Side-chain swaps in a minibinder for a cyanobacterial acyl-CoA thioesterase

The starting design is a 70-residue minibinder modelled against an acyl-CoA thioesterase from unclassified Cyanobacteriota, lying along a target strand and the helix beside it. Every structure and binding effect described here is a computational prediction, not a measurement.

Target sequence: MKKIRKGCPAIRVVMFPKDINGAGNIFGGVILSHIDVAGAVAARKICSHRIVTVSAKEVEFKKPVHVGDILTCWAEVTAVGTTSITTKVWVEADRDGKFVPVTEAEVVYVAVDKAGKSIPVASGLRDEKWRKKLGLSDGDKSAKKSGKAKSKSKGKTRRKCKSCGA

Starting binder: GSYRVDLKRKSPDGMPIEVSLFVKKGTYSREKVYPASDLFRESPGLDSDVPSDRFVEIVEELFEEVRALA

Modelled complex:
């Protein structure tokens, strides 16, 4: 059976009976809780700041999930704003070896300080592909100053103002 | 499978932080607002808020209210 999503899943769990409302259908709240955690896992991979969930929009429950299903959630970061991280989450159930698409969701998180106030994602962004996409590695690294022959830059290619994060 | 759910964090002046849940089925809908601490708790291991132990109960209560309308 073909893989519905590429990459490594954020969550894979077996659906247990404690969260059903009768004939084996898992509560939508259980699915939504896994969606939230899956997106947070993806967001935390790229940002070192504490994050909080801001929105999950238009989560449509297309098909029920049953007890005994293996629920799989894939998540990836799709956008980074000033203080926000947007993720896409895909949810599937494996029922007797068949993949059942359950839902898709867009979940938005915000980076916060200890007081709960929003802070810039950029100051905690550790993923090099996202840093490059947002122009941070170009603006923050002294490699830009050291690599190019600009008449004014010859006297200041020094201080790699700060070491590269990894 | 025909339910739609929206979750949105609100930050009114003066705290506390609130979260709205919106559930829709067809033309029937219900929205309620909760303190964020009802739906989320901190997870030091993930350094994120995560669903609280009451999250599922609260969300399912709203699903049931919408189901009763439809």
């Amino acid at each position: 059976m073909k893989k519905i999503r590429k990459g490594c899943p954020a969550i894979r769990v077996v659906m247990f009976p404690k969260d059903i409302n009768g004939a084996g259908n898992i509560f939508g709240g259980v699915i939504l809780s896994h969606i939230d955690v899956a997106g947070a896992v993806a967001a935390r991979k790229i940002c070192s700041h504490r994050i909080v969930t801001v929105s999950a929009k238009e989560v449509e429950f297309k098909k029920p999930v049953h007890v005994g299903d293996i629920l799989t959630c894939w998540a990836e970061v799709t956008a980074v704003g000033t203080t926000s991280i947007t993720t896409k989450v895909w949810v599937e159930a494996d029922r007797d070896g068949k993949f059942v698409p359950v839902t898709e969701a867009e979940v938005v998180y915000v980076a916060v300080d200890k007081a709960g106030k929003s802070i810039p994602v950029a100051s905690g962004l550790r993923d090099e592909k996202w840093r490059k996409k947002l122009g941070l590695s170009d603006g923050d690294k002294s490699a830009k100053k050291s690599g190019k022959a600009k008449s004014k830059s010859k006297g200041k290619t020094r201080r790699k103002c700060k070491s590269c994060g990894a | 499978g025909s339910y739609r759910v929206d979750l949105k964090r609100k930050s009114p002046d003066g705290m506390p932080i609130e979260v709205s849940l919106f559930v829709k089925k067809g033309t029937y809908s219900r929205e309620k607002v909760y303190p964020a601490s009802d739906l989320f708790r901190e997870s030091p291991g993930l350094d994120s808020d995560v669903p609280s132990d009451r999250f599922v109960e609260i969300v399912e209560e709203l699903f049931e209210e919408v189901r009763a309308l439809a």

Binder residues 3 to 9 pair through their backbone with the target stretch from Val54 to Phe61, and binder residues 47 to 49 hydrogen-bond around target Ile51. Binder Val50 and Pro51 rest on the target helix near Val37, while the binder's own helix covers target Phe27 to Ser33. Each trial makes swaps in the parent sequence, meaning the best binder so far.

Trial 1. What happens when leucine 46 goes to isoleucine and aspartate 47 to serine?

Prediction: Binding is expected to stay about the same, so the parent sequence stays. Ile46 keeps the backbone hydrogen bond to target Arg44 but loses leucine's packing there and on Val41. Ser47 replaces the salt bridge to target Arg44 with a hydrogen bond, suggesting that this charge pair is dispensable.

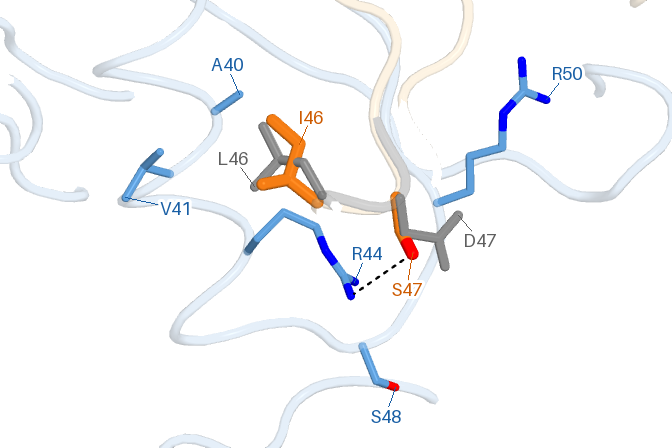
Leucine 46 to isoleucine and aspartate 47 to serine near target Val41, Arg44 and Arg50, with old side chains gray, new ones orange and target residues blue. Throughout, dashed lines are the polar contacts of just the one model drawn; the discussion ignores those that don't recur across predictions.

Trial 2. How does the binder fare with tyrosine 3 to histidine and aspartate 47 to glycine?

Prediction: It is predicted to bind about as well, and neither swap is kept. His3 still pairs with the backbone of target Phe61. Gly47 gives up the side-chain contacts with target Arg44 and Arg50 but retains the backbone bond to Ile51. Both positions appear to work mainly through their backbone.

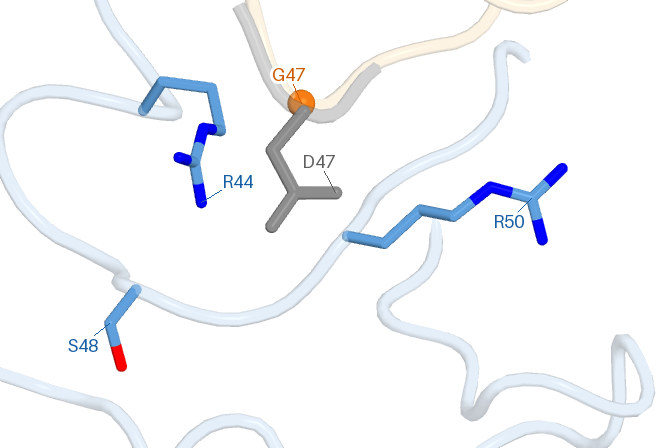
Aspartate 47 to glycine beside target Arg44 and Arg50.

Trial 3. What follows from tyrosine 3 to asparagine and valine 50 to histidine?

Prediction: The pair is expected to hurt and is dropped. Asn3 preserves the backbone bond to target Phe61, although binder Val5 stops packing on that ring. Val50 lay against target Val37, whereas His50 finds no stable partner. A larger, polar ring may suit that nonpolar spot poorly, but either swap could be responsible.

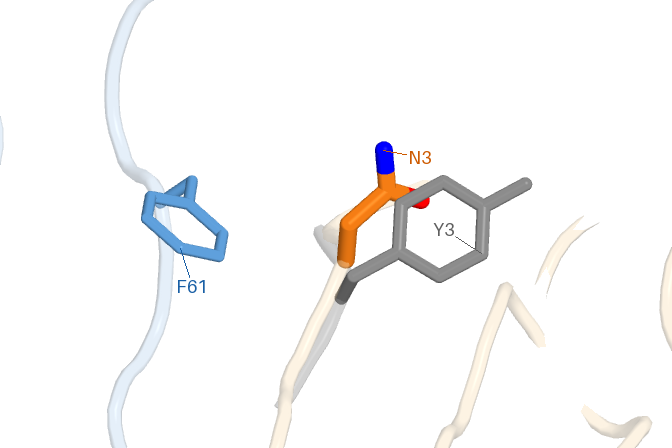
Tyrosine 3 to asparagine beside target Phe61.

Trial 4. What comes of leucine 7 to arginine with valine 59 to leucine?

Prediction: This binder is predicted to bind far worse and is discarded. Arg7 loses the backbone pairing with target Ala56 and reaches Val52 and Thr53 instead, while Leu59 touches target Leu32 as well as Gly29. The binder shifts, and its residues 3 and 5 also come unpaired. A long, charged side chain at 7 may be hard to fit into the strand's original alignment.

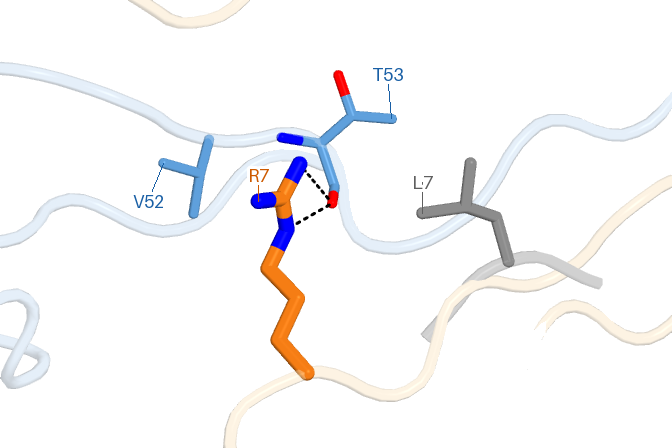
Leucine 7 to arginine near target Val52 and Thr53, with the old binder overlaid on the new pose.

Trial 5. What about leucine 7 to isoleucine and leucine 46 to isoleucine?

Prediction: Little change in binding is expected, and the parent sequence stands. Ile7 holds the backbone bond to target Ala56 and adds contact with Leu32, as befits a nonpolar residue at home in strands. Ile46 again keeps only its backbone bond to target Arg44.

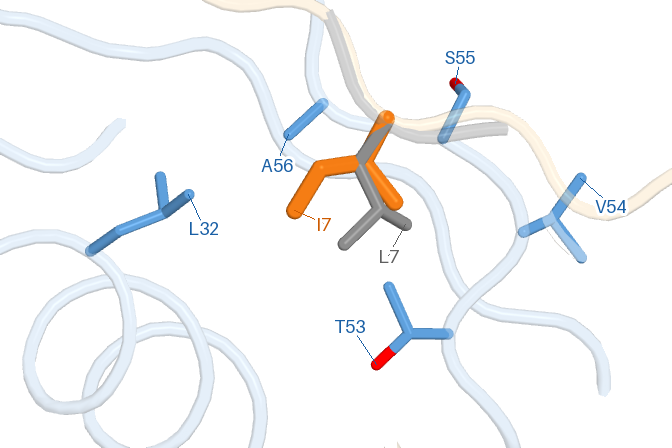
Leucine 7 to isoleucine near target Leu32 and Ala56.

Trial 6. In the binder's helix, what do glutamate 60 to aspartate and phenylalanine 63 to tyrosine do?

Prediction: They are expected neither to help nor to hurt, and are left behind. The shorter Asp60 still meets target Phe27 and the Gly29 backbone but loses the hydrogen bond to Gly28. Tyr63 leaves target Phe61 and only grazes Phe27. This region seems to tolerate modest changes.

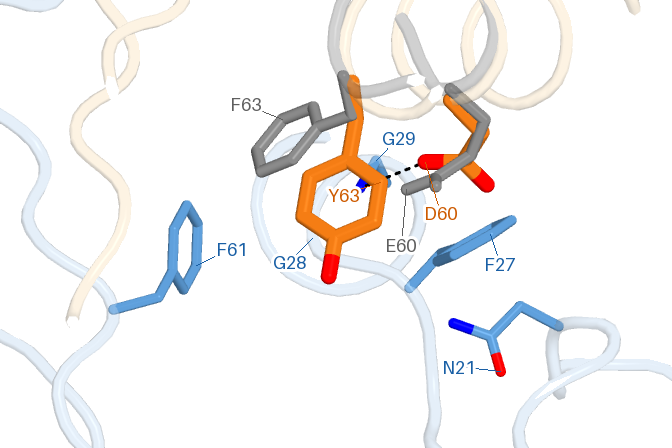
Glutamate 60 to aspartate and phenylalanine 63 to tyrosine near target Phe27, Gly28, Gly29 and Phe61.

Trial 7. What is the effect of tyrosine 3 to phenylalanine and lysine 8 to glutamine?

Prediction: The binder is predicted to bind better and becomes the parent sequence. Phe3 makes the same backbone bond to target Phe61. Lys8 only brushed target Val54 and Ser55, whereas Gln8 lies against target Lys57 and hydrogen-bonds to it. A neutral amide plausibly suits that positive neighbour better than another lysine, though neither swap is tested alone.

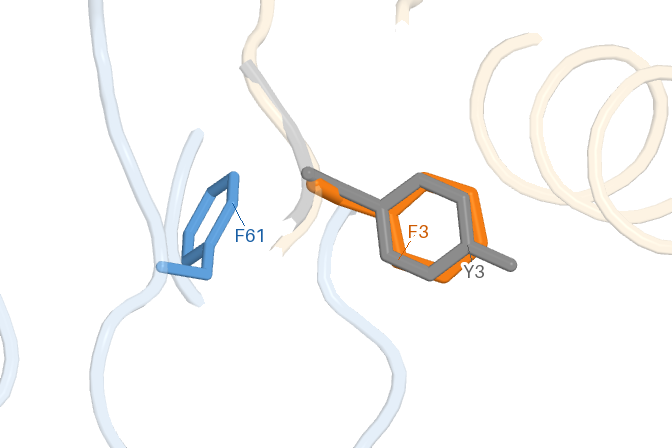
Tyrosine 3 to phenylalanine next to target Phe61.

Trial 8. How do arginine 4 to tyrosine and phenylalanine 40 to glutamate play out?

Prediction: They are expected to hurt badly and are not kept. Position 4 moves from target Glu58 to a hydrogen bond with target Glu60. Position 40 trades packing on target Thr53 for a salt bridge to Arg50, and binder Leu46 and Asp47 lose contacts with target Arg44. The added charge may disturb this region, so a new salt bridge does not guarantee a gain.

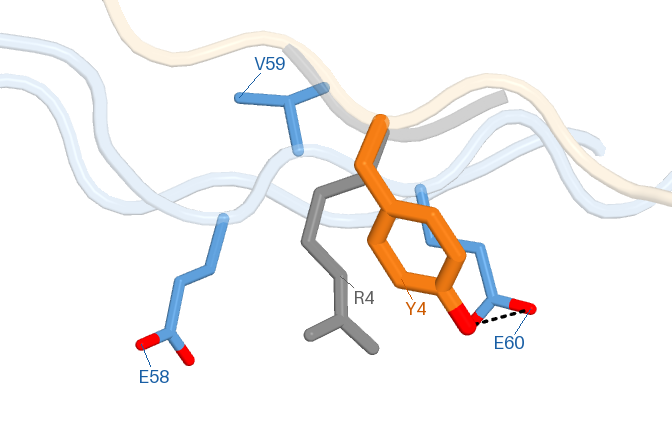
Arginine 4 to tyrosine beside target Glu58, Val59 and Glu60.

Trial 9. What results from proline 16 to leucine and proline 51 to histidine?

Prediction: Much worse binding is predicted, leaving the parent sequence in place. Position 16 has no lasting target contact either way. Pro51 nestled against target Ser33, Asp36 and Val37, but His51 reaches only Ser33, and nearby binder residues 47 and 48 lose contacts too. Proline's compact ring probably fits this helix surface better, although position 16 could affect the fold.

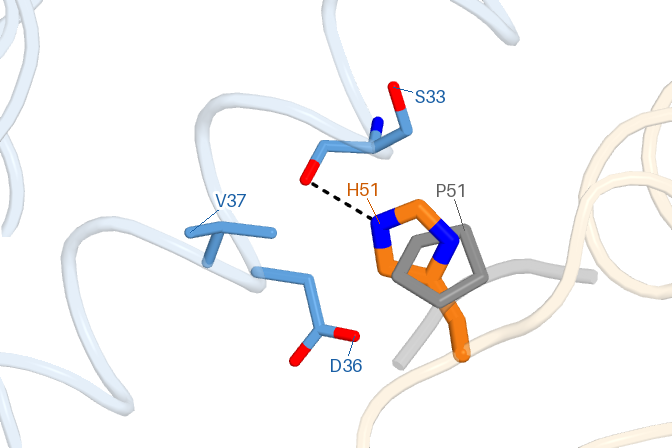
Proline 51 to histidine against target Ser33, Asp36 and Val37.

Trial 10. Where do valine 5 to proline and leucine 46 to glutamine lead?

Prediction: This variant is predicted to bind far worse and is set aside. Val5 paired with target Glu58 and Val59 and lay on Phe61, while Leu46 held target Arg44. Neither replacement keeps a stable contact, and the binder shifts, bringing its residues 19 and 20 to the target strand. Proline has no backbone NH to donate, which likely breaks the original pairing.

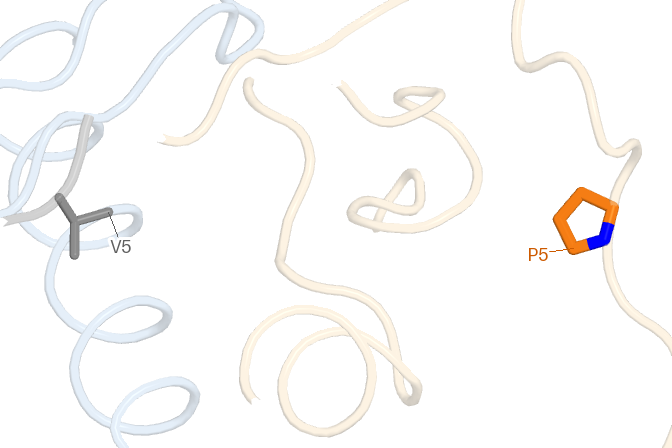
Valine 5 to proline, with the old binder overlaid on the new pose and no target residue near enough to draw.

Trial 11. Do phenylalanine 40 to methionine and serine 48 to alanine alter the picture?

Prediction: Binding is expected to hold roughly level, so nothing carries forward. Met40 only skims target Asp36 and Thr53, losing the ring's packing. Ala48 cannot make serine's hydrogen bond to the target Ile51 backbone but still sits against that residue. Neither lost contact looks essential.

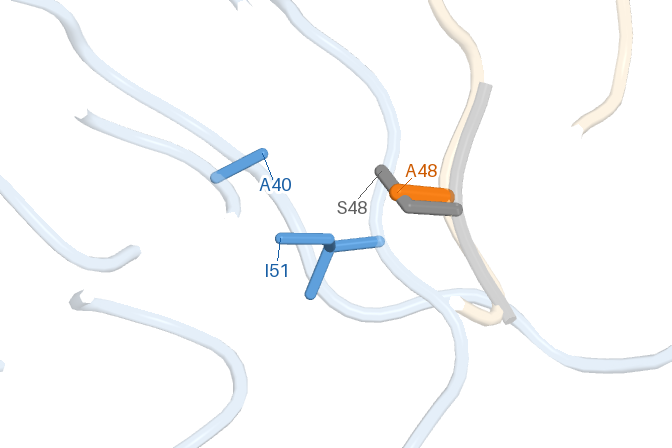
Serine 48 to alanine near target Ala40 and Ile51.

Trial 12. What happens with phenylalanine 40 to leucine and valine 59 to tryptophan?

Prediction: The swaps are expected to hurt greatly and are discarded. Leu40 leaves target Thr53 and scarcely reaches Asp36. Trp59 spreads from target Gly29 onto Gly28, and binder Glu60 loses its hydrogen bonds to both. Since methionine at 40 was tolerated, the likelier cause is a bulky ring where the binder's helix closely approaches the target backbone.

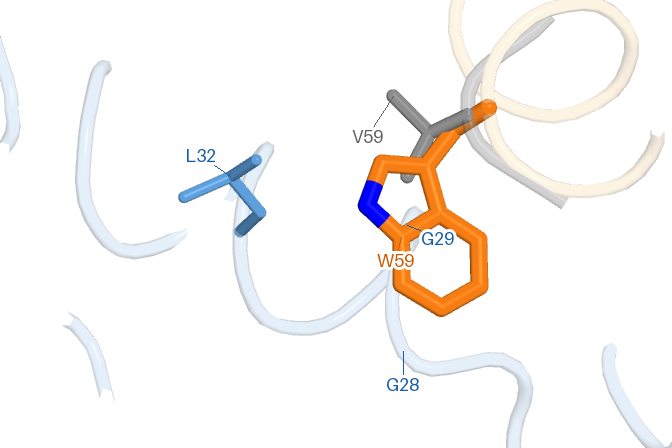
Valine 59 to tryptophan near target Gly28, Gly29 and Leu32.

Trial 13. What does combining aspartate 47 to glycine with serine 48 to alanine do?

Prediction: The combination is expected to help and gives the new parent sequence. Gly47 sheds aspartate's contacts with target Arg44 and Arg50, and Ala48 loses serine's hydrogen bond, yet both stay on target Ile51. Binder Asp49 gains a salt bridge to target Arg50, while hydrogen bonds to the target Thr53 backbone disappear. Smaller residues may let this segment settle differently. Each swap was neutral with another partner, so neither earns the credit alone.

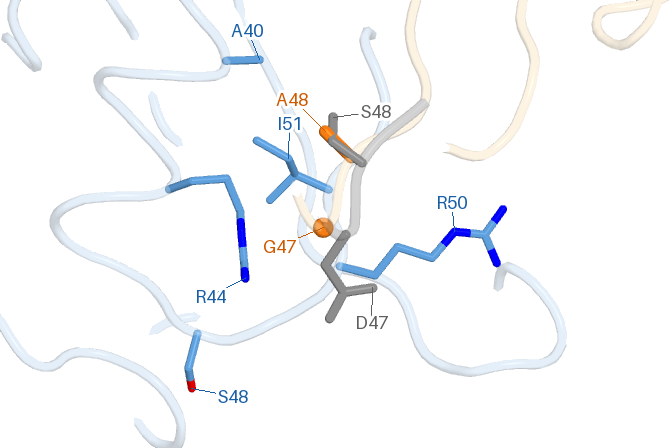
Aspartate 47 to glycine and serine 48 to alanine near target Arg44, Arg50 and Ile51.

Trial 14. How do serine 43 to asparagine and valine 59 to isoleucine compare?

Prediction: They are predicted to bind about equally well, and the parent sequence remains. Position 43 stays off the interface, and Ile59 rests on target Gly29 as valine did. Isoleucine shares valine's branching near the backbone, which may matter, since leucine and tryptophan here both accompanied large predicted losses.

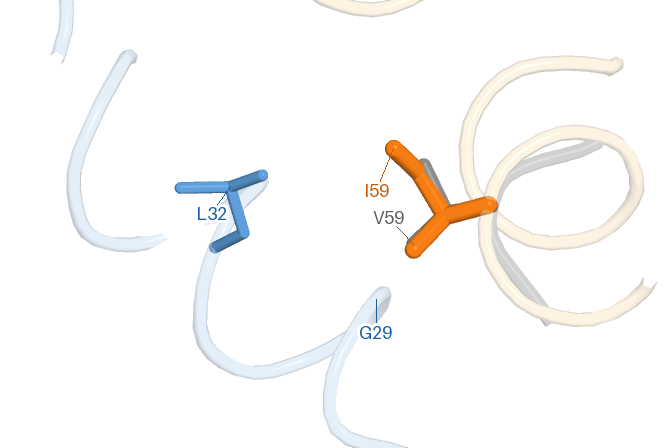
Valine 59 to isoleucine near target Gly29 and Leu32.

Trial 15. What follows from arginine 9 to glutamine and alanine 48 to glutamine?

Prediction: Worse binding is predicted, and both are dropped. Gln9 remains paired with target Val54 but no longer covers Val52. Gln48 reaches target Ala40 as well as Ile51, while binder Leu46 and Val50 lose their packing on the target helix. Extra length at 48 may push this segment away, though the shorter residue at 9 could also contribute.

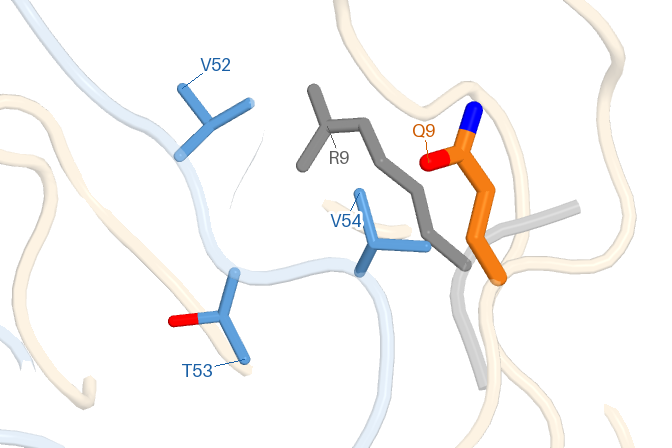
Arginine 9 to glutamine beside target Val52, Thr53 and Val54.

Trial 16. What comes of arginine 4 to methionine and glutamate 60 to threonine?

Prediction: No real change in binding is expected, so neither is adopted. Met4 lies on target Glu58 as arginine did, suggesting that the positive charge is unnecessary. Thr60 keeps contact with target Phe27 without the hydrogen bonds to Gly28 and Gly29, so their loss alone probably does not explain trial 12.

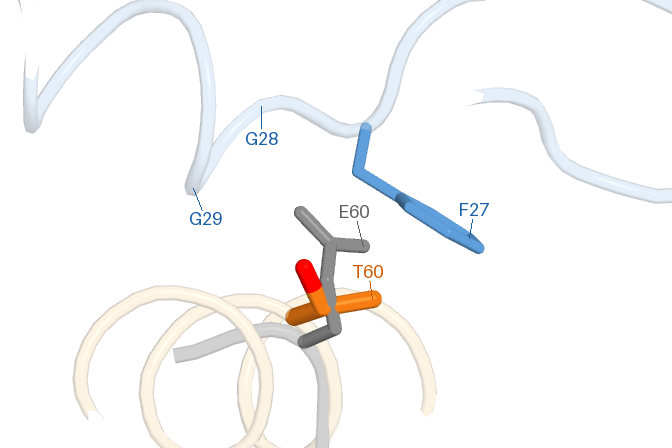
Glutamate 60 to threonine near target Phe27, Gly28 and Gly29.

Trial 17. How does the binder respond to glutamate 42 to phenylalanine and leucine 46 to asparagine?

Prediction: It is predicted to bind much as before, and the parent sequence is retained. Phe42 lies against target Arg50 without glutamate's salt bridge, and an aromatic ring is a reasonable partner for arginine. Asn46 loses leucine's packing on target Val41 and Arg44 but preserves the backbone bond to Arg44.

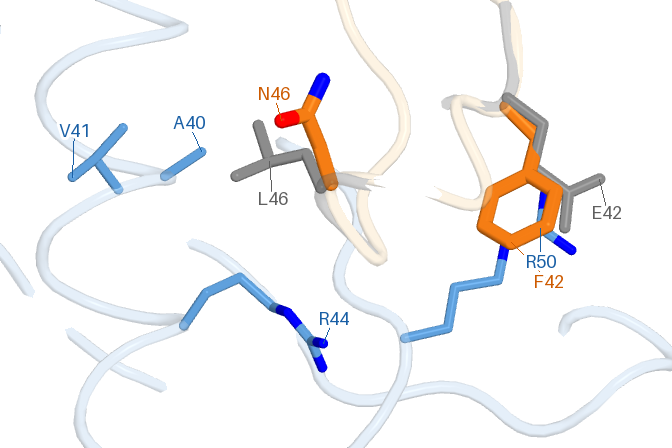
Glutamate 42 to phenylalanine and leucine 46 to asparagine near target Val41, Arg44 and Arg50.

Trial 18. What about phenylalanine 40 to histidine and glutamate 60 to glutamine?

Prediction: These are expected to make little difference and are not carried forward. His40 exchanges packing on target Thr53 for a hydrogen bond to Asp36, an acidic neighbour that might have repelled glutamate in trial 8. Gln60 stays on target Phe27 but lets go of Gly28 and Gly29.

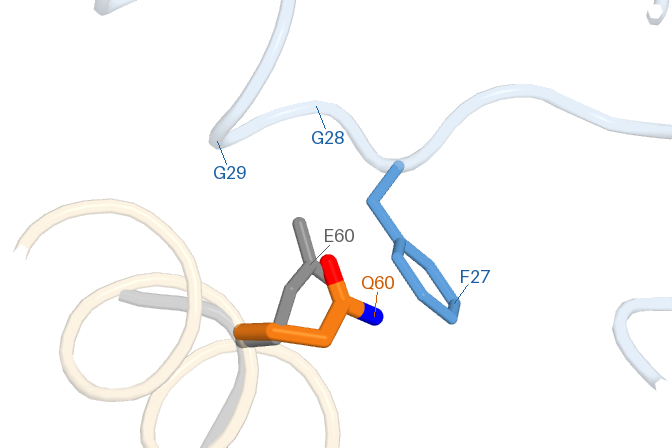
Glutamate 60 to glutamine near target Phe27, Gly28 and Gly29.

Trial 19. What is the effect of leucine 46 to lysine and valine 56 to phenylalanine?

Prediction: The pair is expected to hurt and is not kept. Lys46 retains only the backbone bond to target Arg44, bringing like charges close. Phe56 touches target Gly29 and Val30 but loses valine's contact with Phe27. Charge repulsion or a poorly fitting ring could each explain the result.

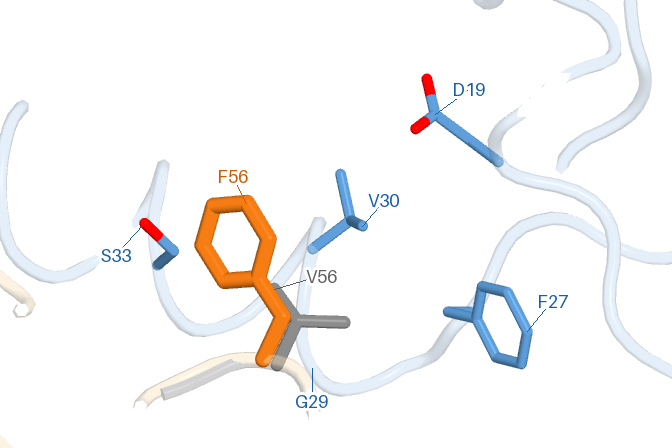
Valine 56 to phenylalanine near target Phe27, Gly29 and Val30.

The best design overall comes from trial 13. It carries tyrosine 3 to phenylalanine, lysine 8 to glutamine, aspartate 47 to glycine and serine 48 to alanine. It is predicted to bind better than the start, with a confidently modelled interface.

Final binder: GSFRVDLQRKSPDGMPIEVSLFVKKGTYSREKVYPASDLFRESPGLGADVPSDRFVEIVEELFEEVRALA

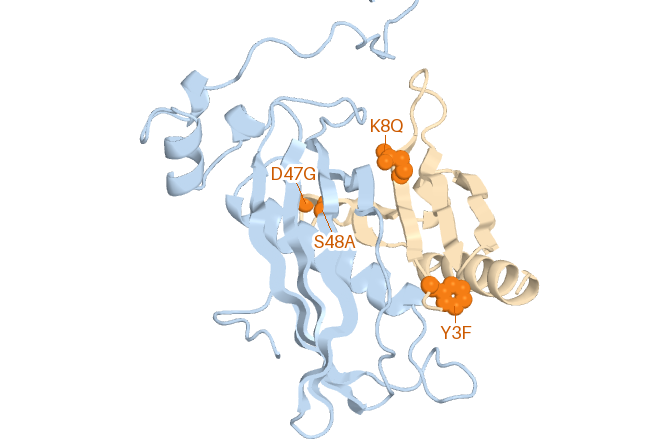
The whole final complex, with the target pale blue, the binder pale orange and the side chains that differ from the start as orange spheres.

For this target, the predictions favor unbroken backbone pairing from binder residues 3 to 9, with valine at 5, leucine or isoleucine at 7, and phenylalanine at 3 together with glutamine at 8 beside target Lys57. Along target Ile51 they favor small Gly47 and Ala48, with binder Asp49 meeting target Arg50. Compact nonpolar side chains suit the target helix: binder Val50, Pro51 and Val56, and valine or isoleucine at 59. Binder positions 4, 40, 42, 46 and 60 accept several substitutes.

Because the swaps come in pairs, the cautions are inferences. The predictions argue against proline at 5, arginine at 7, glutamate at 40, a long side chain at 48, histidine at 50 or 51, and bulky rings at 56 or 59. Overall they favor preserved strand pairing and a close fit over added bulk or charge.